# Mutations at the interface between a minibinder and 5-formyltetrahydrofolate cyclo-ligase

The target is 5-formyltetrahydrofolate cyclo-ligase from *Mediterraneibacter*.

Target sequence: MEQKKDIRKRILKKRSQLSEKLWEEYSASIATLLISHPIFEEAEIVYGYMPIRNEVDTLPILEEAFRLHKKVALPKVLSKTEMQFFEVESFQELTPGAYGILEPQTEHPAMAEEGLMLMPGACFDRELHRIGYGGGYYDRFLEAHPHFTTAALAFTLQCLEQIPWDPHDIRPEYLFTEQEIRSRT

Starting minibinder sequence: MKLSKFNKKSYRRLLKKHPNFNPSALPKFLIQQFILDYDDDDDDEFEEELEEIYEFFKEIIKER

Structure prediction before any mutation:
Amino acid sequence: MEQKKDIRKRILKKRSQLSEKLWEEYSASIATLLISHPIFEEAEIVYGYMPIRNEVDTLPILEEAFRLHKKVALPKVLSKTEMQFFEVESFQELTPGAYGILEPQTEHPAMAEEGLMLMPGACFDRELHRIGYGGGYYDRFLEAHPHFTTAALAFTLQCLEQIPWDPHDIRPEYLFTEQEIRSRT
Amino acid sequence: MKLSKFNKKSYRRLLKKHPNFNPSALPKFLIQQFILDYDDDDDDEFEEELEEIYEFFKEIIKER
Repeated sequence: MEQKKDIRKRILKKRSQLSEKLWEEYSASIATLLISHPIFEEAEIVYGYMPIRNEVDTLPILEEAFRLHKKVALPKVLSKTEMQFFEVESFQELTPGAYGILEPQTEHPAMAEEGLMLMPGACFDRELHRIGYGGGYYDRFLEAHPHFTTAALAFTLQCLEQIPWDPHDIRPEYLFTEQEIRSRT
Repeated sequence: MKLSKFNKKSYRRLLKKHPNFNPSALPKFLIQQFILDYDDDDDDEFEEELEEIYEFFKEIIKER
């Protein structure tokens, strides 16, 4: 039986092989589906991620959230086991003309106990089990904060028929791909 | 490198499109994503990737 670690490596390699054209087109399709969905329209705060490793490009989604005056929060690792979310300060442009980059003086933790959480991951199956990147940060955070609406963003190539899972692994409520939206029943 | 050329293109577009966006917050949030994606098996490249993130955003800020 293939282990989570091996599936993660195989699928992330496959994702890294997407052409630039397909990566852009699929990310745009996913963004369009999410932005037009009620869970995004109704959200007052979006807990996002900064894309790396050819993840689904969330930047157009975060841009739309900013345009609509929604709050946006991004994760920060506090320890080997703990993650917290902090608001993006760029919407607080206050000082004209400074080329001096203002370092944030304080962290602005996101205090909401609910909202829309956009989740990355390596692999998903038909029942919305998720293989993340191995640290368990989202699983632990969401266990402690059970009132978020959770939407995973992934390319169809990351979706398998069945994957190994543990009972404590978080299952997102929605999965958005360039081809479809899946939801837990 | 975890910050791919596709990622870099998208970040440049974002910051060009939104000149009032505060670029000083983005490197620290992006570094958090690298930490979240950290694989214990690949410690040697972590410091180099952090340095690349800071240099990338410094370049974009200078281009403004």

Every structure described here, and every effect on binding, comes from computation rather than experiment.

## The charged margins

In round 1, the Arg13Glu variant is predicted to bind the target about as well as the starting design. Neither side chain, on the binder's first helix, makes a lasting contact with the target, which may explain why reversing the charge is tolerated. The starting design remains the incumbent, the best design so far.

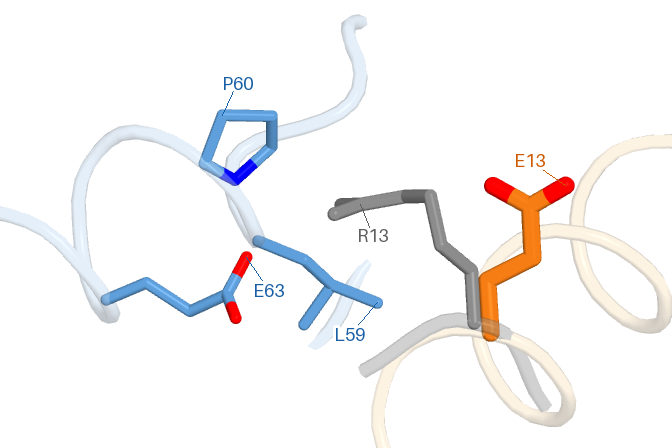
Arg13Glu with target Leu59, Pro60 and Glu63, showing the old side chain in gray, the new one in orange and target residues in blue. Dashes in these pictures mark polar contacts in a single prediction; a bond that most other predictions lack is treated as absent in the text.

In round 2, Asn20Ser + Phe34Tyr + Asp41Glu likely leaves complex formation unaffected. Binder loop residue 20 gives up a faint contact with target Glu93, and either ring at position 34 rests against target Ile52. The longer Glu41 keeps a salt bridge to target Lys5 and also reaches Lys9, but the set brings no evident benefit and is not kept.

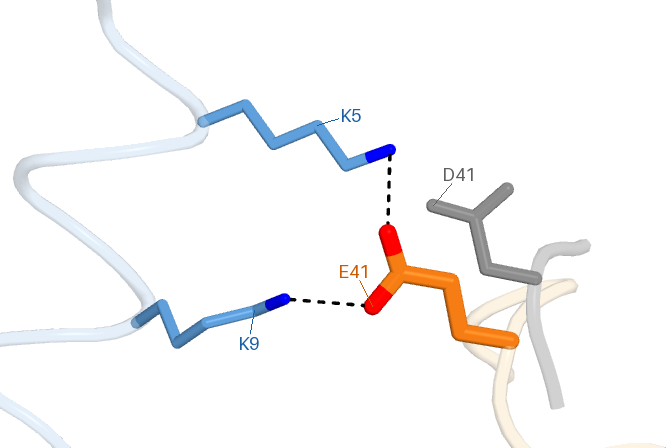
Asp41Glu with target Lys5 and Lys9.

## The second helix

In round 3, Phe29Ala + Gln32Glu is thought to leave the binder just as able to bind the target. Binder Phe29 lies against target Leu74 and Val88, whereas alanine only grazes Met50 and Leu74. Glu32, like the glutamine, contacts target Lys76 and hydrogen-bonds to the Val77 backbone. Binder Lys28 gains a salt bridge to target Glu107 but approaches the like-charged Lys76. Gains and losses may cancel, and the incumbent stands.

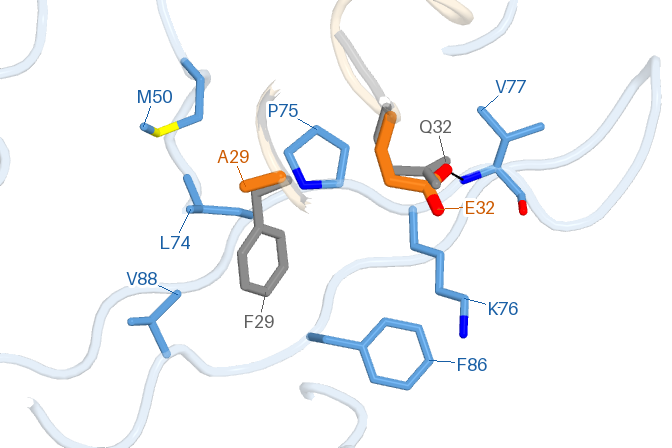
Phe29Ala + Gln32Glu with target Met50, Leu74, Lys76, Val77 and Val88.

In round 4, Leu36Ile renders the binder more potent in the model. Isoleucine preserves the leucine's contacts with target Pro75, Val77, Met83 and Tyr137, and adds Tyr138. Since the two residues are isomers, shape probably matters here, with earlier branching suiting this hydrophobic patch. Elsewhere, binder Ser10 meets target Trp23 and binder Glu49 pairs with target Arg53, while binder Asn7 loses its hydrogen bond to the Arg53 backbone. The variant becomes the incumbent.

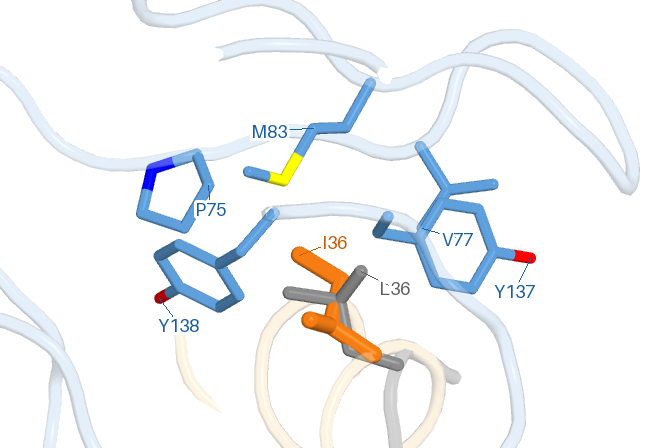
Leu36Ile with target Pro75, Val77, Met83, Tyr137 and Tyr138.

In round 5, Phe29Leu + Asp37Gln yields a stronger predicted binder. Binder Asp37 sits close to target Glu55, acid against acid. Glutamine hydrogen-bonds to that glutamate and still lies against Ile52 and Tyr133. Binder Leu29 retains target Leu74 but not Val88. Asn7 recovers its bond to Arg53, although some contacts lapse, including that of Ile36 with Tyr138. Relief of repulsion is a plausible cause, but the mutations are not tested separately. Both are carried forward.

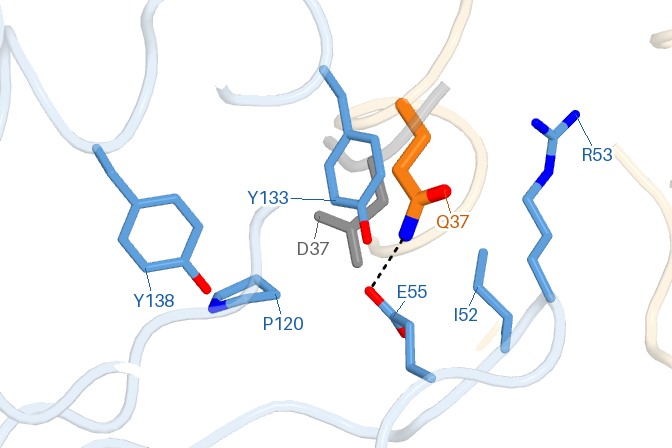
Asp37Gln with target Ile52, Arg53, Glu55 and Tyr133.

In round 6, under Leu30Tyr + Ile35Ala, the computed affinity falls sharply. Tyr30 presses on target Ile52, which the leucine only brushes, while Ala35 nearly loses the contact that isoleucine makes with target Val77. Binder Leu3 and Tyr11 also part from target Ile52 and Pro51, respectively. Crowding at one position or lost packing at the other could be responsible, and the pair is discarded.

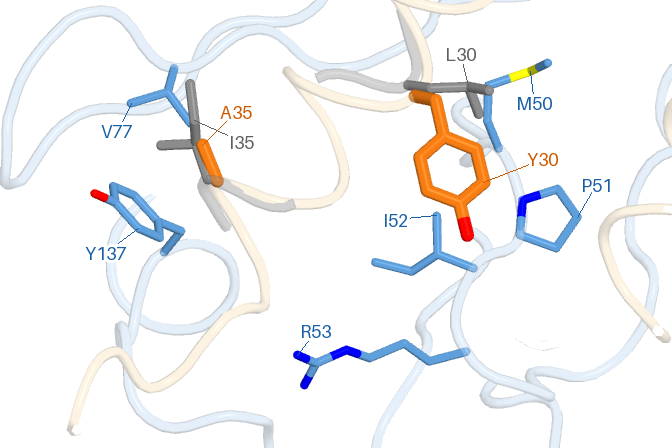
Leu30Tyr + Ile35Ala with target Met50, Pro51, Ile52, Val77 and Tyr137.

## The first helix and the target loop around Arg53

In round 7, the Phe6Gln + Lys17Arg variant is predicted to bind the target better. Both positions lie in the first helix. Phe6 rests on target Leu18, Ser19, Glu20 and Trp23. Glutamine keeps Glu20 and Trp23 and hydrogen-bonds to the Leu18 backbone, so an amide may suit this partly polar surface better than a ring. Arg17 preserves the lysine's salt bridge to target Glu63. Around target Arg53, binder Lys2 and Gln37 gain hydrogen bonds as Met1 and Glu49 disengage. The pair shares the credit and enters the incumbent.

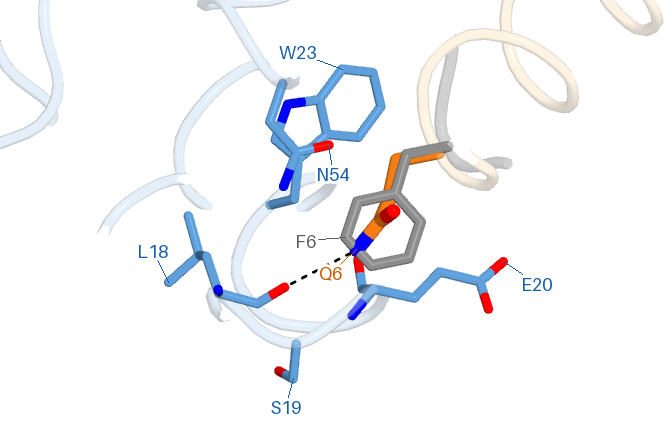
Phe6Gln with target Leu18, Ser19, Glu20, Trp23 and Asn54.

In round 8, Leu14Ile + Gln37Glu likely disfavors complex formation. Ile14 touches the same target residues as the leucine: Leu59, Glu63 and Phe91. Glu37, however, replaces the hydrogen bond to target Glu55 with a close approach of negative charges. This mirrors round 5 and makes position 37 the likelier cause. Neither mutation is retained.

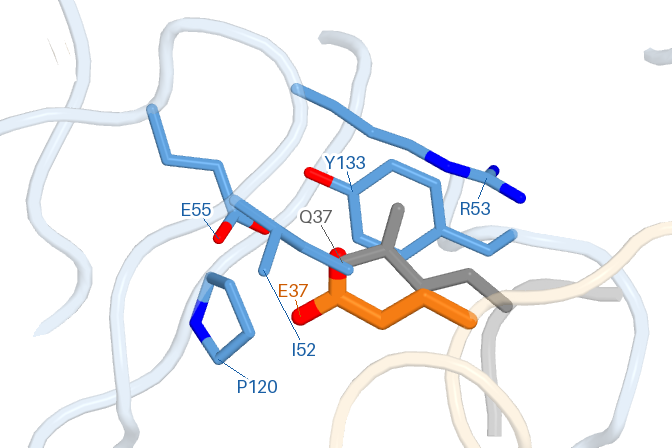
Gln37Glu with target Ile52, Arg53, Glu55 and Tyr133.

In round 9, Asn7Glu is thought to leave the binder far less able to bind the target. Glutamate keeps the asparagine's contact with target Ile52 and its hydrogen bonds to the Arg53 and Asn54 backbone, and adds packing against Trp23 and Arg53. Binder Lys2 and Gln37 lose their hydrogen bonds to Arg53, while Phe34 and Glu49 gain contacts with it. These exchanges do not readily explain so large a loss, though a longer, charged side chain may fit this loop poorly. Asn7 stays.

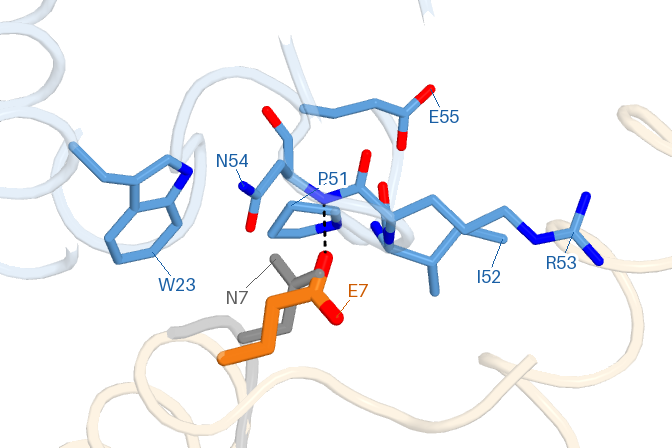
Asn7Glu with target Trp23, Ile52, Arg53, Asn54 and Glu55.

## The two ends of the binding face

In round 10, Ser4His + Gln32Arg renders the binder much less potent in the model. In the binder's opening loop, His4 rests against target Ser16, Arg53 and Asn54 but lacks the serine's hydrogen bond to Asn54. Arg32 forfeits the bond to the target's Val77 backbone, which both glutamine and glutamate make, and brings positive charge beside Lys76. New salt bridges from binder Arg32 and Lys28 to target Glu107 apparently cannot compensate. The incumbent is unchanged.

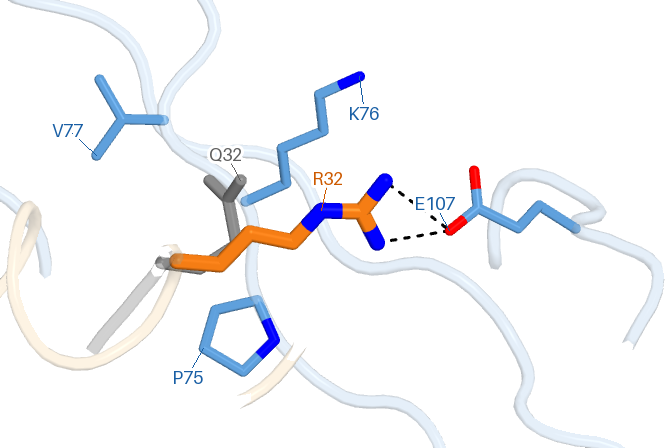
Gln32Arg with target Pro75, Lys76, Val77 and Glu107.

In round 11, Phe21Leu + Ile35Glu + Gln37Met gives a far weaker predicted binder. Leu21, in a loop, still touches target Phe91. Glu35 still meets target Val77, but sets a charge against a nonpolar side chain. Met37 keeps the packing of Gln37 without its hydrogen bond to target Glu55, and binder Gln33 loses target Tyr49 and Ile52. Any of the mutations could contribute, and none is kept.

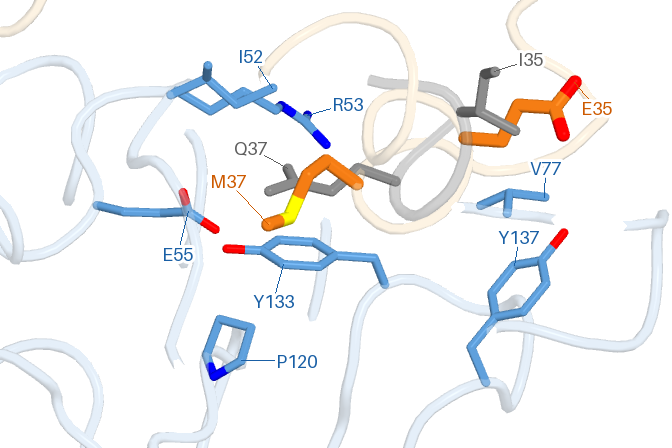
Gln37Met + Ile35Glu with target Ile52, Arg53, Glu55, Val77 and Tyr133.

In round 12, under Leu3Asn + Gln6Val, the expected affinity moves downward. Position 3 is marginal with either residue. Valine is short and cannot donate a side-chain hydrogen bond, and it keeps none of the contacts of Gln6 with target Leu18, Glu20 and Trp23. Binder Ser4 also loses target Asn54, and Asn7 loses Ile52, suggesting that this end of the binder settles differently. The pair is dropped.

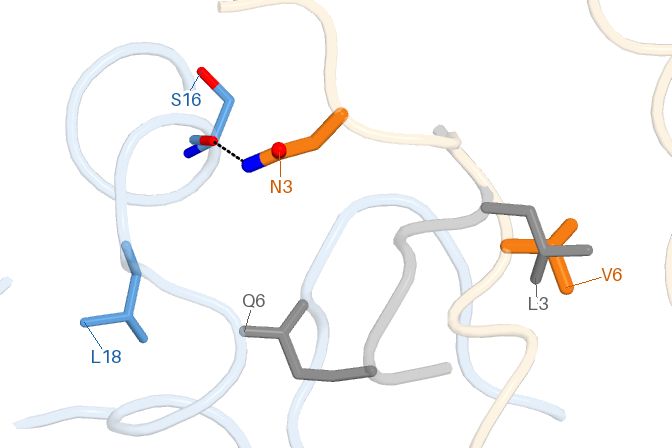
Gln6Val + Leu3Asn with target Ser16 and Leu18, the old binder laid onto the new pose.

## The target surfaces around Tyr99 and Trp23

In round 13, the Lys28Glu + Glu45Asp + Glu52Asn variant is predicted to bind the target better. Binder positions 45 and 52 have no persistent target contact before or after, and Lys28 has none in the incumbent. Glu28, on the second helix, lies against target Gly97 and hydrogen-bonds to the backbone of Gly97 and Tyr99. A carboxylate is well suited to exposed backbone NH groups, making this the most plausible source of the gain, although it is not isolated. All three mutations are adopted.

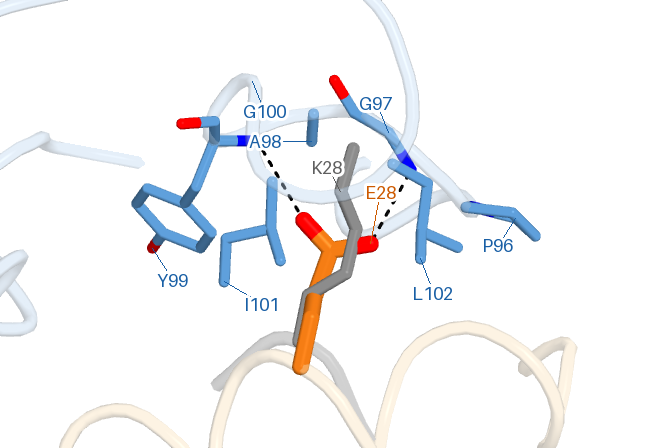
Lys28Glu with the target loop from Pro96 to Leu102, including Gly97 and Tyr99.

In round 14, Ser10Arg + Leu29Ala likely disfavors complex formation strongly. In the incumbent, Ser10 sits against target Trp23 and hydrogen-bonds to Asp57, while Leu29 now nestles among target Met50, Leu74, Leu94 and Tyr99. The variant cannot be placed reliably on the target, so its contacts are unknown. It is set aside.

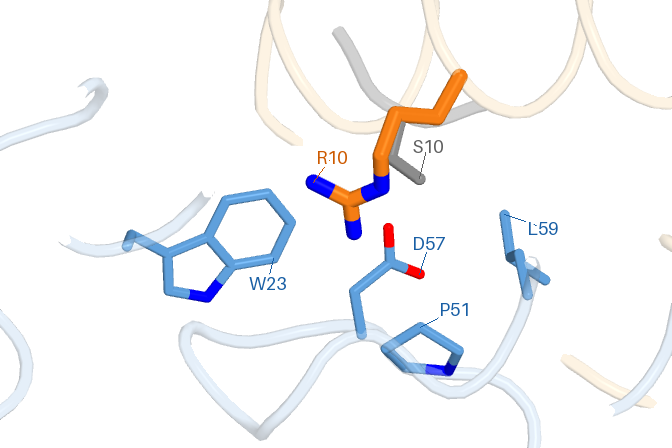
Ser10Arg with target Trp23, Pro51, Asp57 and Leu59.

In round 15, Leu3Phe + Ser10Arg is thought to leave the binder far less able to bind the target. Phe3 makes fuller contact with target Ile52 than the leucine does. Arg10 keeps Trp23, but exchanges target Asp57 for a salt bridge to Glu20 and a hydrogen bond to Asn54. Binder Gln6 loses Glu20 and Asn7 loses Asn54, which suggests that the long arginine displaces its neighbors. The incumbent holds.

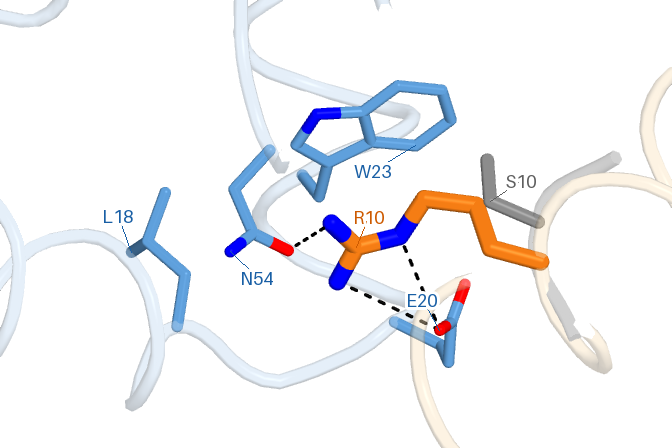
Ser10Arg with target Leu18, Glu20, Trp23 and Asn54, the old binder laid onto the new pose.

In round 16, Leu3Phe + Leu29Ala renders the binder much less potent in the model. Phe3, like the leucine, only skims target Ile52, while Ala29 reduces the leucine's hydrophobic cluster to a slight contact with target Met50. Alanine is tolerated in round 3, but alongside a different mutation and before position 29 reaches Leu94 and Tyr99. There may now be more packing to lose, though a cost from Phe3 cannot be excluded. The pair is not kept.

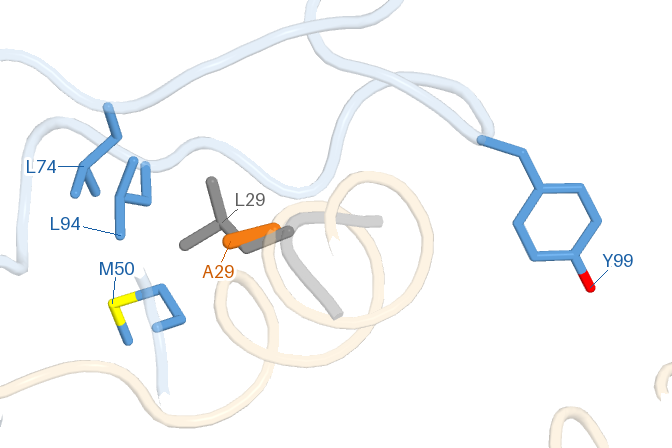
Leu29Ala with target Met50, Leu74, Leu94 and Tyr99.

In round 17, Leu3Phe + Asn7Glu + Ser10Arg leaves a far weaker predicted binder. The pose shifts, with Phe3 out of contact and Glu7 resting on target Arg53 without the asparagine's backbone hydrogen bonds. Arg10 again trades target Asp57 for Glu20 and Asn54. Binder Arg13 also pairs with Glu20, but Ser4 and Gln6 lose their hydrogen bonds. The added salt bridges seem a poor substitute for the original polar network, and the variant is discarded.

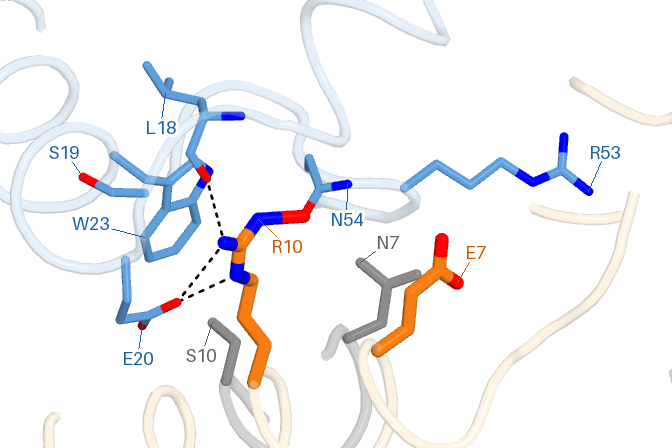
Asn7Glu + Ser10Arg with target Glu20, Trp23, Arg53 and Asn54, the old binder laid onto the new pose.

## The interface as a whole

The best design is the round 13 variant, which has a confidently modelled interface and is predicted to bind far better than the starting design. It carries Phe6Gln + Lys17Arg + Lys28Glu + Phe29Leu + Leu36Ile + Asp37Gln + Glu45Asp + Glu52Asn.

Final sequence: MKLSKQNKKSYRRLLKRHPNFNPSALPELLIQQFIIQYDDDDDDDFEEELENIYEFFKEIIKER

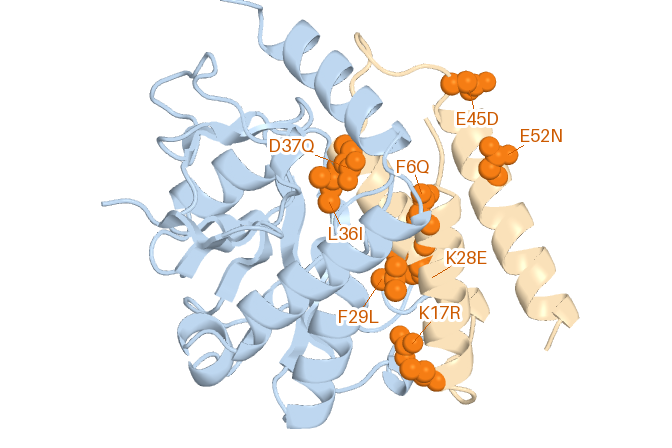
The final complex, with the target in pale blue, the binder in pale orange and side chains that differ from the start as orange spheres.

In and just before the first helix, the predictions favor small or neutral polar side chains: Ser4 for target Asn54, Gln6 for the Leu18 backbone, Asn7 for the Arg53 and Asn54 backbone, and Ser10 for Asp57. Binder Tyr11 and Leu14 pack around target Leu59, and basic residues at positions 9, 13 and 17 meet the target's Glu20, Glu24 and Glu63.

On the second helix, they favor aliphatic side chains: Leu29 among target Met50, Leu74, Leu94 and Tyr99, Ile35 on Val77, and Ile36 against Pro75, Val77, Met83 and Tyr137. Around these belong hydrogen-bonding groups, namely an acid at 28 for the target's Gly97 and Tyr99 backbone, glutamine or perhaps glutamate at 32 for the Val77 backbone, and a neutral amide at 37 for Glu55.

The predictions argue against glutamate at binder position 7, the one loss traced to a single mutation. From combined mutations, they also caution against an acid at 37, arginine at 10 or 32, valine at 6, alanine or glutamate at 35, and alanine at 29 once its hydrophobic cluster has formed. On this surface they tend to favor close packing and well-placed hydrogen bonds over additional salt bridges.